Changes to a minibinder against NADH-quinone oxidoreductase subunit C

The target is NADH-quinone oxidoreductase subunit C from Euryarchaeota.

Target sequence: MEAMTPEEIVDAFKRKFDADVLDIYAQRKKAGIRGETKRAWVRIALPRFRDAVRFLCTLQDHPHLSVISGQDLGKEVELIYHFSIFYGRKLEEVEVMIAVRLPKEDLVVPTITDMIPGAVVHEREQQDMLGVKVEGIPDPRRIFLPDDFPEGLYPLRLDKTGIPDEHKIVRKAPYPEEK

Starting binder sequence: QKYFFILEEKLDPRGDIYYRLILFEWPNGKIYLFAKVISDDEEIIRNILKEVKEIKEEEKNAKIFLFIH

This is the structural model for those sequences.
Amino acid sequence: MEAMTPEEIVDAFKRKFDADVLDIYAQRKKAGIRGETKRAWVRIALPRFRDAVRFLCTLQDHPHLSVISGQDLGKEVELIYHFSIFYGRKLEEVEVMIAVRLPKEDLVVPTITDMIPGAVVHEREQQDMLGVKVEGIPDPRRIFLPDDFPEGLYPLRLDKTGIPDEHKIVRKAPYPEEK
Amino acid sequence: QKYFFILEEKLDPRGDIYYRLILFEWPNGKIYLFAKVISDDEEIIRNILKEVKEIKEEEKNAKIFLFIH
């Protein structure tokens, strides 16, 4: 199985999913003393999300999921699944990010643990912190929040189900280019 | 005090820079720090680790969950 460049990967997603690919980005960035970080980023329509993950598995068996990042965008929550493929070949590893947006009034995403068993911990995080319902998750228990944390309160939400502003302590940003 | 956050979050949807720092106190007096950093910028990682260290020194009972990628 021949490795693909970030550009080839985003093109493959675009060819496979056409109009359901809502945004793409391919990037190469120098990283450390030797090497290059290669990134392919694709935002996919929610109904095709599982198909997009399945398609990624056809590019390399057993893509590695390192993290899911989630953000409250107001009307939607965005989840970004950070995968690595070609990771067994020096200088050929590519990070593949699959992004999906969930409408705030129906925060449901299907589990991918049938394809990516290691996803369960990251999926539980999104349930804890954002109140996302991961449909079909094999282990829905809290992972970061204590058992007695109030139900219906989600630390990363920016709406009334988040932490009230009067309870927040804001520390300075760790880098200078903030708003 | 019930709980409190440190919440400063910069999300780049293309994965260049992402971090979150959440500090809260639960009614049992426990303080939790959740820190997650996704970045290939060594200076950003170093600055976040410094912030986590400062919080740890200020809140000696804090339970810390730290992710770096």

All structures and binding effects here come from computation, not from measurement.

The starting binder serves as the reference until a candidate improves on it. The first candidate changes Gly15 to Leu in a loop and Ile38 to Met in strand 3. The Gly15 backbone hydrogen-bonds to target Arg39, and Ile38 rests against target Val67 and His82. Predicted binding is about the same. Leu15 loses the hydrogen bond, while Met38 keeps both partners, suggesting that a flexible nonpolar side chain also fits there. Neither change is kept.

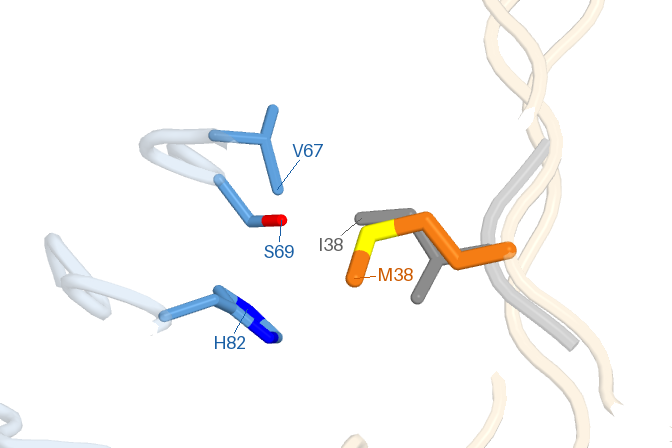
Ile38 to Met beside target Val67, Ser69 and His82, with the old side chain in gray, the new one in orange and target residues in blue. In every panel, a dashed line is a polar contact in that particular model; a bond that most other predictions lack is treated as absent in the text.

Next is Phe34 to Lys in strand 3, where the ring lies against target Met129 and Phe144. The change is predicted to weaken binding. The model cannot place this candidate reliably, but a charged side chain is probably a poor partner for those nonpolar residues.

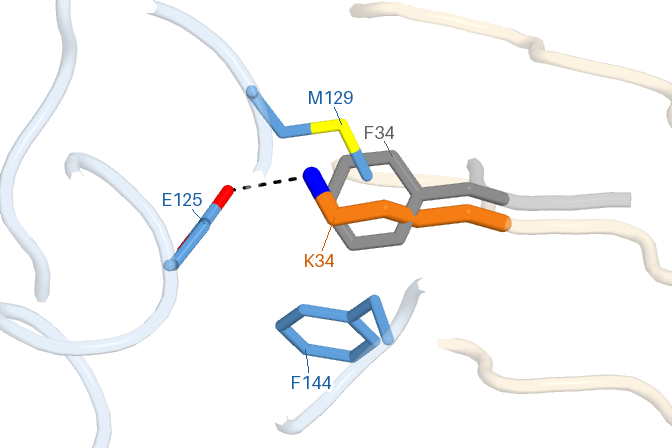
Phe34 to Lys, with target Glu125, Met129 and Phe144.

In strand 4, Phe65 to Tyr adds a hydroxyl to a ring that contacts target Phe144. Binding is predicted to stay level. Tyr65 only grazes Phe144, while binder His69 gains a hydrogen bond to the backbone of target Ser66. Gains and losses may cancel, and the reference stands.

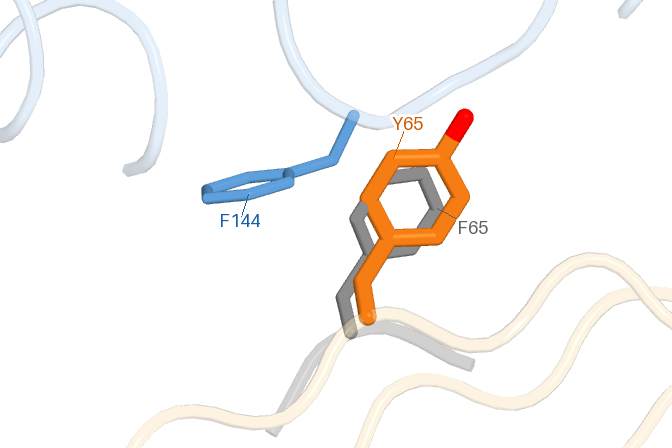
Phe65 to Tyr, with target Phe144.

Phe4 to Met in strand 1 comes with Glu58 to Asp in the helix. Phe4 brushes target His167, and Glu58 forms a salt bridge with target Arg171. The pair leaves predicted binding essentially unchanged and is not kept. Met4 settles against target Ile169, perhaps offsetting the salt bridge that the shorter Asp58 no longer makes.

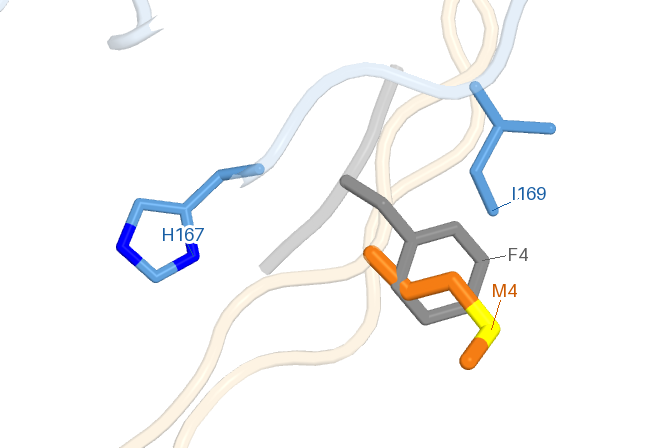
Phe4 to Met, with target His167 and Ile169.

Another candidate combines Phe34 to Asp with Glu58 to Arg, replacing the ring on target Met129 and Phe144 and the acid paired with target Arg171. Together they are predicted to weaken binding. No dependable pose emerges. Charge on a nonpolar patch and repulsion between arginines are both plausible causes.

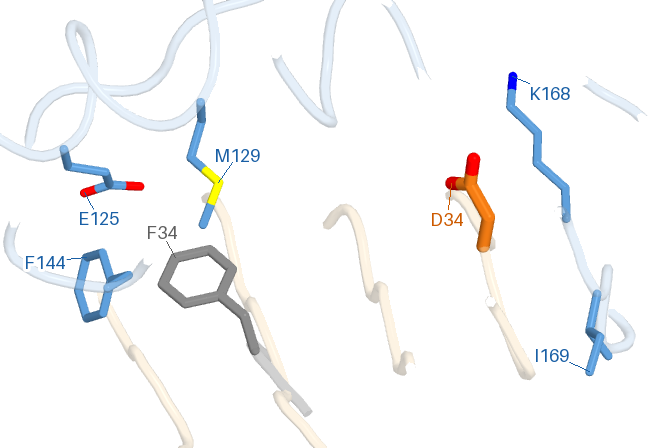
Phe34 to Asp, laid onto the reference pose, with target residues including Glu125, Met129 and Phe144.

The same positions, with the same original partners, now take neutral polar residues: Phe34 to Asn and Glu58 to Ser. This pair too is predicted to weaken binding, and its contacts are uncertain. Loss of the ring is the likeliest common cause, since Lys34 alone also fares worse, though Ser58 may contribute.

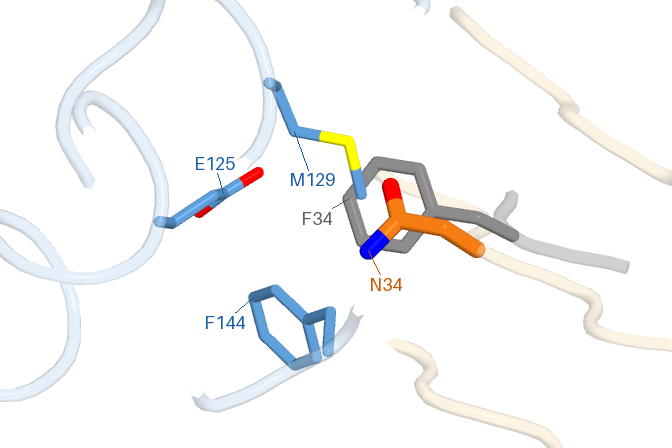
Phe34 to Asn, with target Glu125, Met129 and Phe144.

Phe5 to Tyr alters a strand 1 residue that touches target Lys168 and shares a backbone hydrogen bond with target His167. The prediction is for little change in binding. Tyr5 lies along target Ile169, Val170 and Arg171 and hydrogen-bonds to the Arg171 backbone, while binder Glu54 loses its salt bridge to that arginine. This looks like an even trade, and the reference stays.

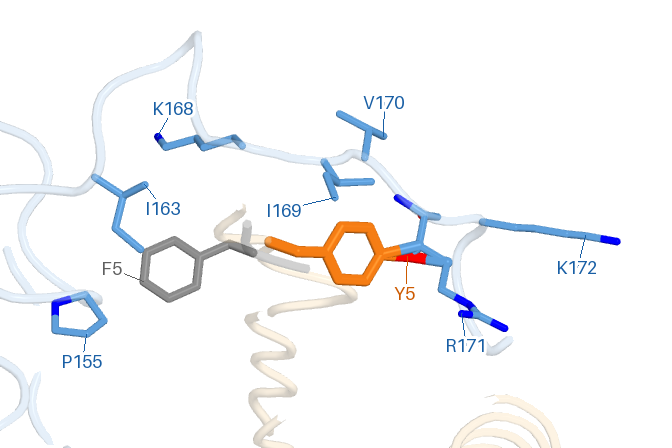
Phe5 to Tyr, with target residues including Lys168, Ile169, Val170 and Arg171.

Asp12 to Ser is paired with Phe34 to Tyr. Asp12 sits in a loop without lasting target contact, and Phe34 meets target Met129 and Phe144. This candidate is predicted to strengthen binding and becomes the reference, carrying both changes forward. Tyr34 keeps both partners, reaches target Leu156 and hydrogen-bonds to target Glu125, while Ser12 still has no stable partner. Tyrosine seems to suit a nonpolar patch with an acid at its edge, although neither change is tested alone.

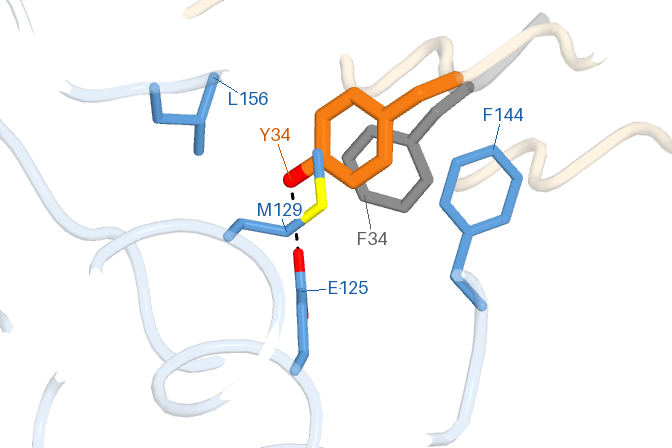
Phe34 to Tyr, with target Glu125, Met129, Phe144 and Leu156.

Arg20 to Tyr follows in strand 2. In the new reference, Arg20 hydrogen-bonds to the backbone of target Gly70 and leans on target Leu156. The change is predicted to weaken binding. Tyr20 holds no lasting contact and the binder shifts, possibly because a rigid ring cannot follow the path of the long, flexible arginine.

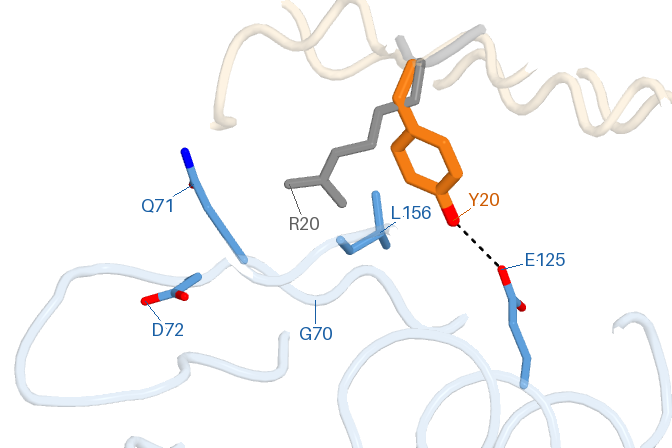
Arg20 to Tyr, with target Gly70, Gln71, Asp72, Glu125 and Leu156.

The next changes are Trp26 to Gln in strand 2 and Lys63 to Asp in strand 4. Trp26 covers target Pro146, Asp148, Phe149 and Pro150 and hydrogen-bonds to Asp148; Lys63 donates a hydrogen bond to the backbone of target Phe144. Their predicted effect is to weaken binding. Gln26 retains only Pro146, and Asp63 disengages. Either the smaller packing surface or the missing donor could be responsible.

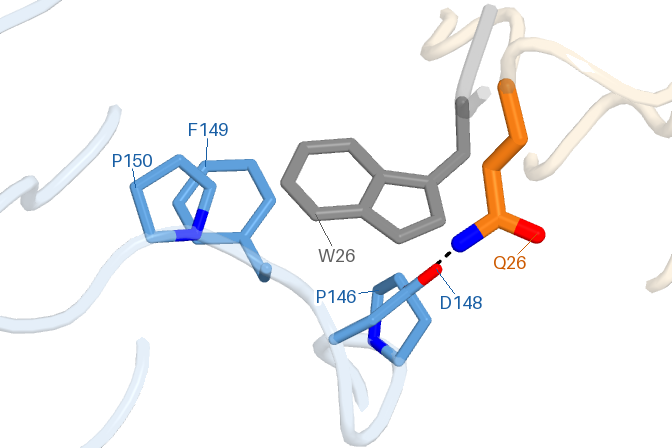
Trp26 to Gln, with target Pro146, Asp148, Phe149 and Pro150.

Leu11 to Phe in strand 1 accompanies Ile38 to Leu. Leu11 just reaches target Gln71, while Ile38 contacts target Val67 and His82. Binding is predicted to weaken. Phe11 makes no firmer contact, and Leu38 keeps Val67 but loses His82. Both positions remain nonpolar, so side-chain shape may matter at one or both.

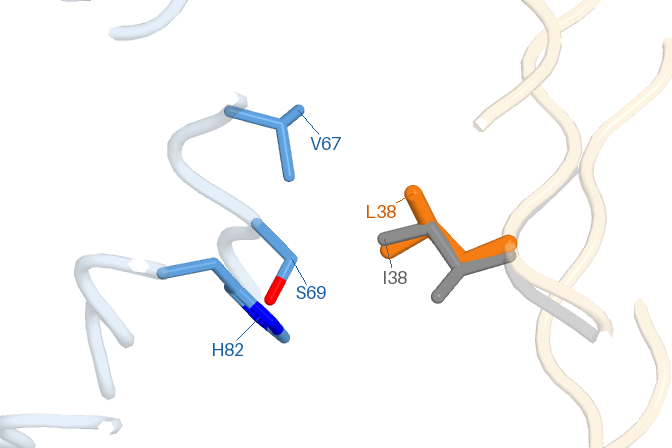
Ile38 to Leu, with target Val67, Ser69 and His82.

Lys36 to Asp in strand 3 is tried with Glu43 to Asp in the helix. Lys36 touches target Val67, hydrogen-bonds to the backbone of target Ile68 and forms a salt bridge with target Glu125; Glu43 rests on target Pro176. The pair is predicted to weaken binding greatly. The pose is unresolved, but charge reversal is the likelier cause, as it would remove a donor and set an acid beside Glu125.

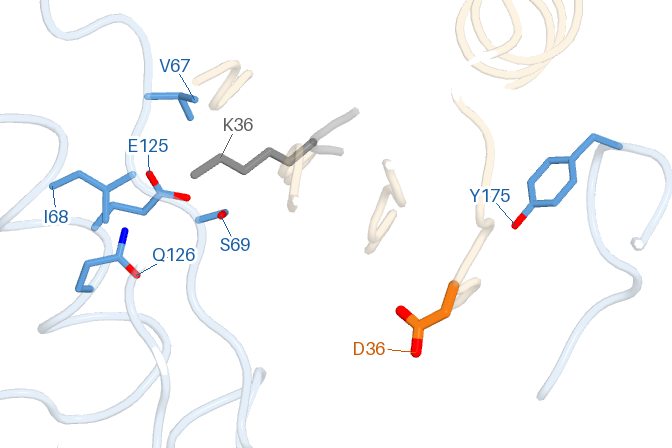
Lys36 to Asp, laid onto the reference pose, with target residues including Val67, Ile68 and Glu125.

Tyr3 to Phe, in the N-terminal loop, comes with Glu51 to Asp in the helix. Tyr3 lies against target Ile169, and Glu51 forms a salt bridge with target Arg171. These changes are predicted to weaken binding. Phe3 only skims target Lys168, and Asp51 trades the salt bridge for a faint contact with target Pro174. The lost hydroxyl, the shorter acid or both may account for it.

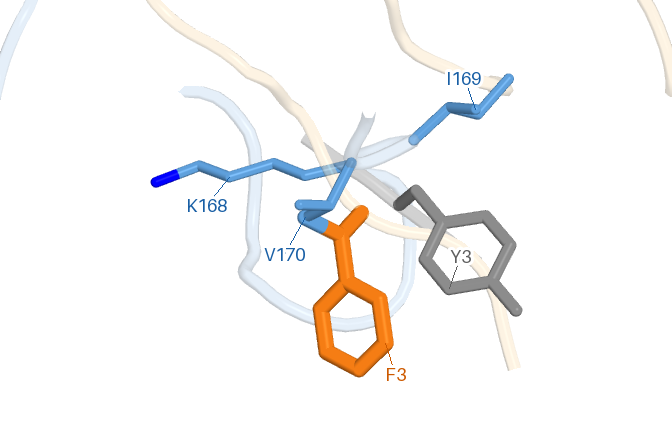
Tyr3 to Phe, with the old binder laid onto the new pose, beside target Lys168, Ile169 and Val170.

Strand 2 now takes Tyr19 to Lys and Phe24 to Met. Tyr19 contacts target Tyr175, and Phe24 nestles among target Phe144, Leu145 and Phe149. This combination is predicted to weaken binding. Lys19 still reaches Tyr175, but Met24 keeps only Phe149. Methionine may fill this cluster less well than a ring, though its effect is not isolated.

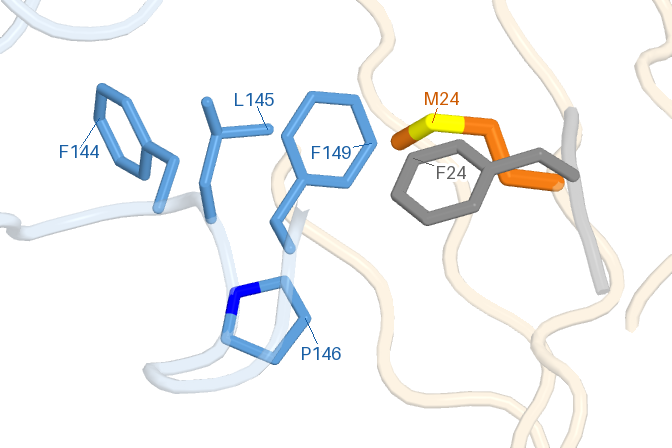
Phe24 to Met, with target Phe144, Leu145, Pro146 and Phe149.

Phe24 to His replaces the ring in that same cluster, alongside Leu33 to Phe at a strand 3 position in marginal contact with target Phe144. Binding is predicted to weaken sharply. No trustworthy contacts can be assigned. Histidine may be too polar for the cluster, or the bulkier Phe33 may disturb the binder's own packing.

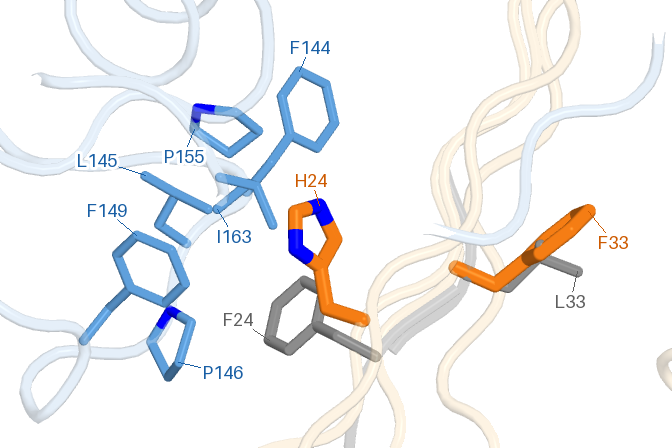
Phe24 to His and Leu33 to Phe, with target residues including Phe144, Leu145 and Phe149.

Phe5 to Tyr returns, now with Leu11 to Ile. In this reference Phe5 contacts target Ile169 and Arg171, and Leu11 grazes target Gln71. The pair is predicted to strengthen binding, and both changes enter the reference. Tyr5 keeps the same partners, while Ile11 sits more firmly against Gln71. Since Tyr5 alone makes little difference in the starting binder, Ile11 is a plausible source of the gain, but the different background leaves that unproven.

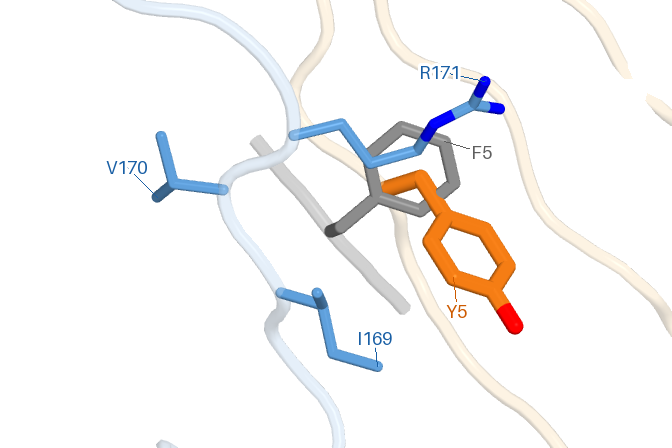
Phe5 to Tyr, with target Ile169, Val170 and Arg171.

Leu33 to Gln is combined with Phe65 to Gln. Leu33 lightly touches target Phe144, whereas Phe65 now lies against target Glu125, Ile143 and Phe144. The changes are predicted to weaken binding by a wide margin. The model settles on no reliable arrangement. Removing two nonpolar side chains could cost interface packing, the stability of the binder's fold, or both.

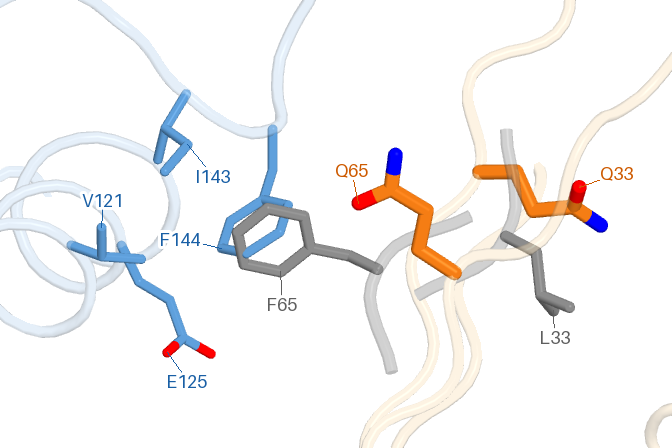
Phe65 to Gln and Leu33 to Gln, with target Val121, Glu125, Ile143 and Phe144.

Tyr19 to Val replaces the strand 2 ring that rests on target Tyr175. It is predicted to strengthen binding greatly and is kept. Val19 has no persistent target contact, and binder Arg14 gains a salt bridge with target Asp23. These contacts do not readily explain so large a gain. Valine favors strands and may steady the binder's sheet, but that is conjecture.

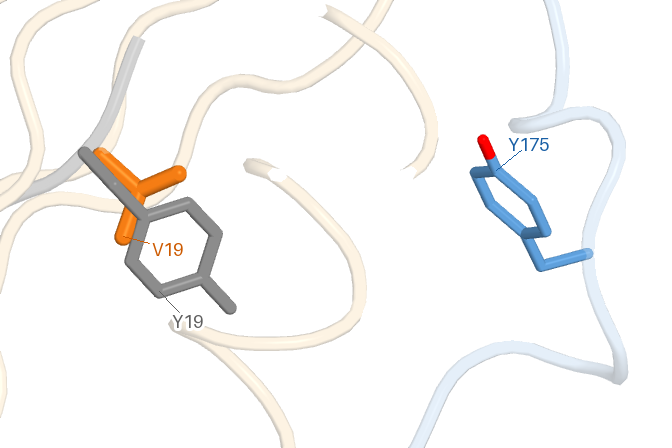
Tyr19 to Val, with target Tyr175.

The best design overall carries Phe5 to Tyr, Leu11 to Ile, Asp12 to Ser, Tyr19 to Val and Phe34 to Tyr. Its interface is modelled with confidence, and it is predicted to bind far more strongly than the starting binder.

Final binder sequence: QKYFYILEEKISPRGDIYVRLILFEWPNGKIYLYAKVISDDEEIIRNILKEVKEIKEEEKNAKIFLFIH

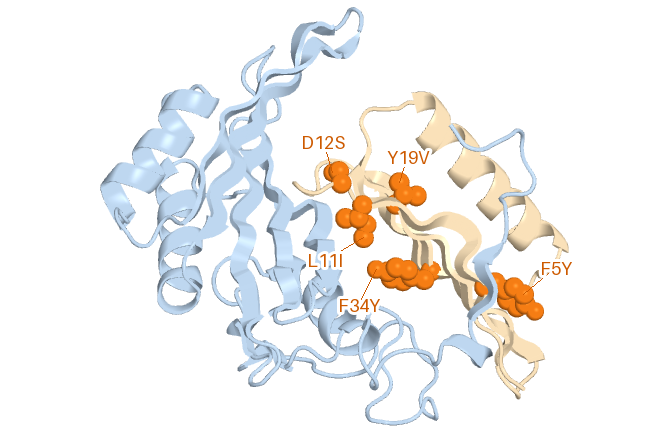
The final complex, with the target in pale blue, the binder in pale orange and side chains that differ from the start as orange spheres.

Against this target, the predictions favor a sheet that presents aromatic side chains around target Phe144. Binder Phe24, Tyr32, Tyr34 and Phe65 all meet that residue, and Trp26 covers the neighboring target loop from Pro146 to Pro150. At position 34 the favored residue is tyrosine, whose ring suits the nonpolar patch while its hydroxyl can reach target Glu125.

They also favor long, positively charged side chains nearby: binder Lys36 for target Glu125 and the Ile68 backbone, Lys63 for the backbone of target Ile143 and Phe144, and Arg20 against target Leu156. Toward the edges, the backbones of binder Phe4 and Ile6 pair with the target stretch from His167 to Arg171, Arg14 pairs with target Asp23, and Asp40 with target Lys29 and Arg39. The best design has beta-branched residues at binder positions 11, 19 and 38, with Ile11 on target Gln71, Ile38 on target Val67 and His82, and Val19 needing no direct contact.

The predictions argue against replacing the ring at binder position 34 with a charged or small polar group, and against tyrosine at 20. With less certainty, because the changes come in pairs, they also disfavor acids at 36 or 63 and smaller or more polar side chains at 24, 26 and 65.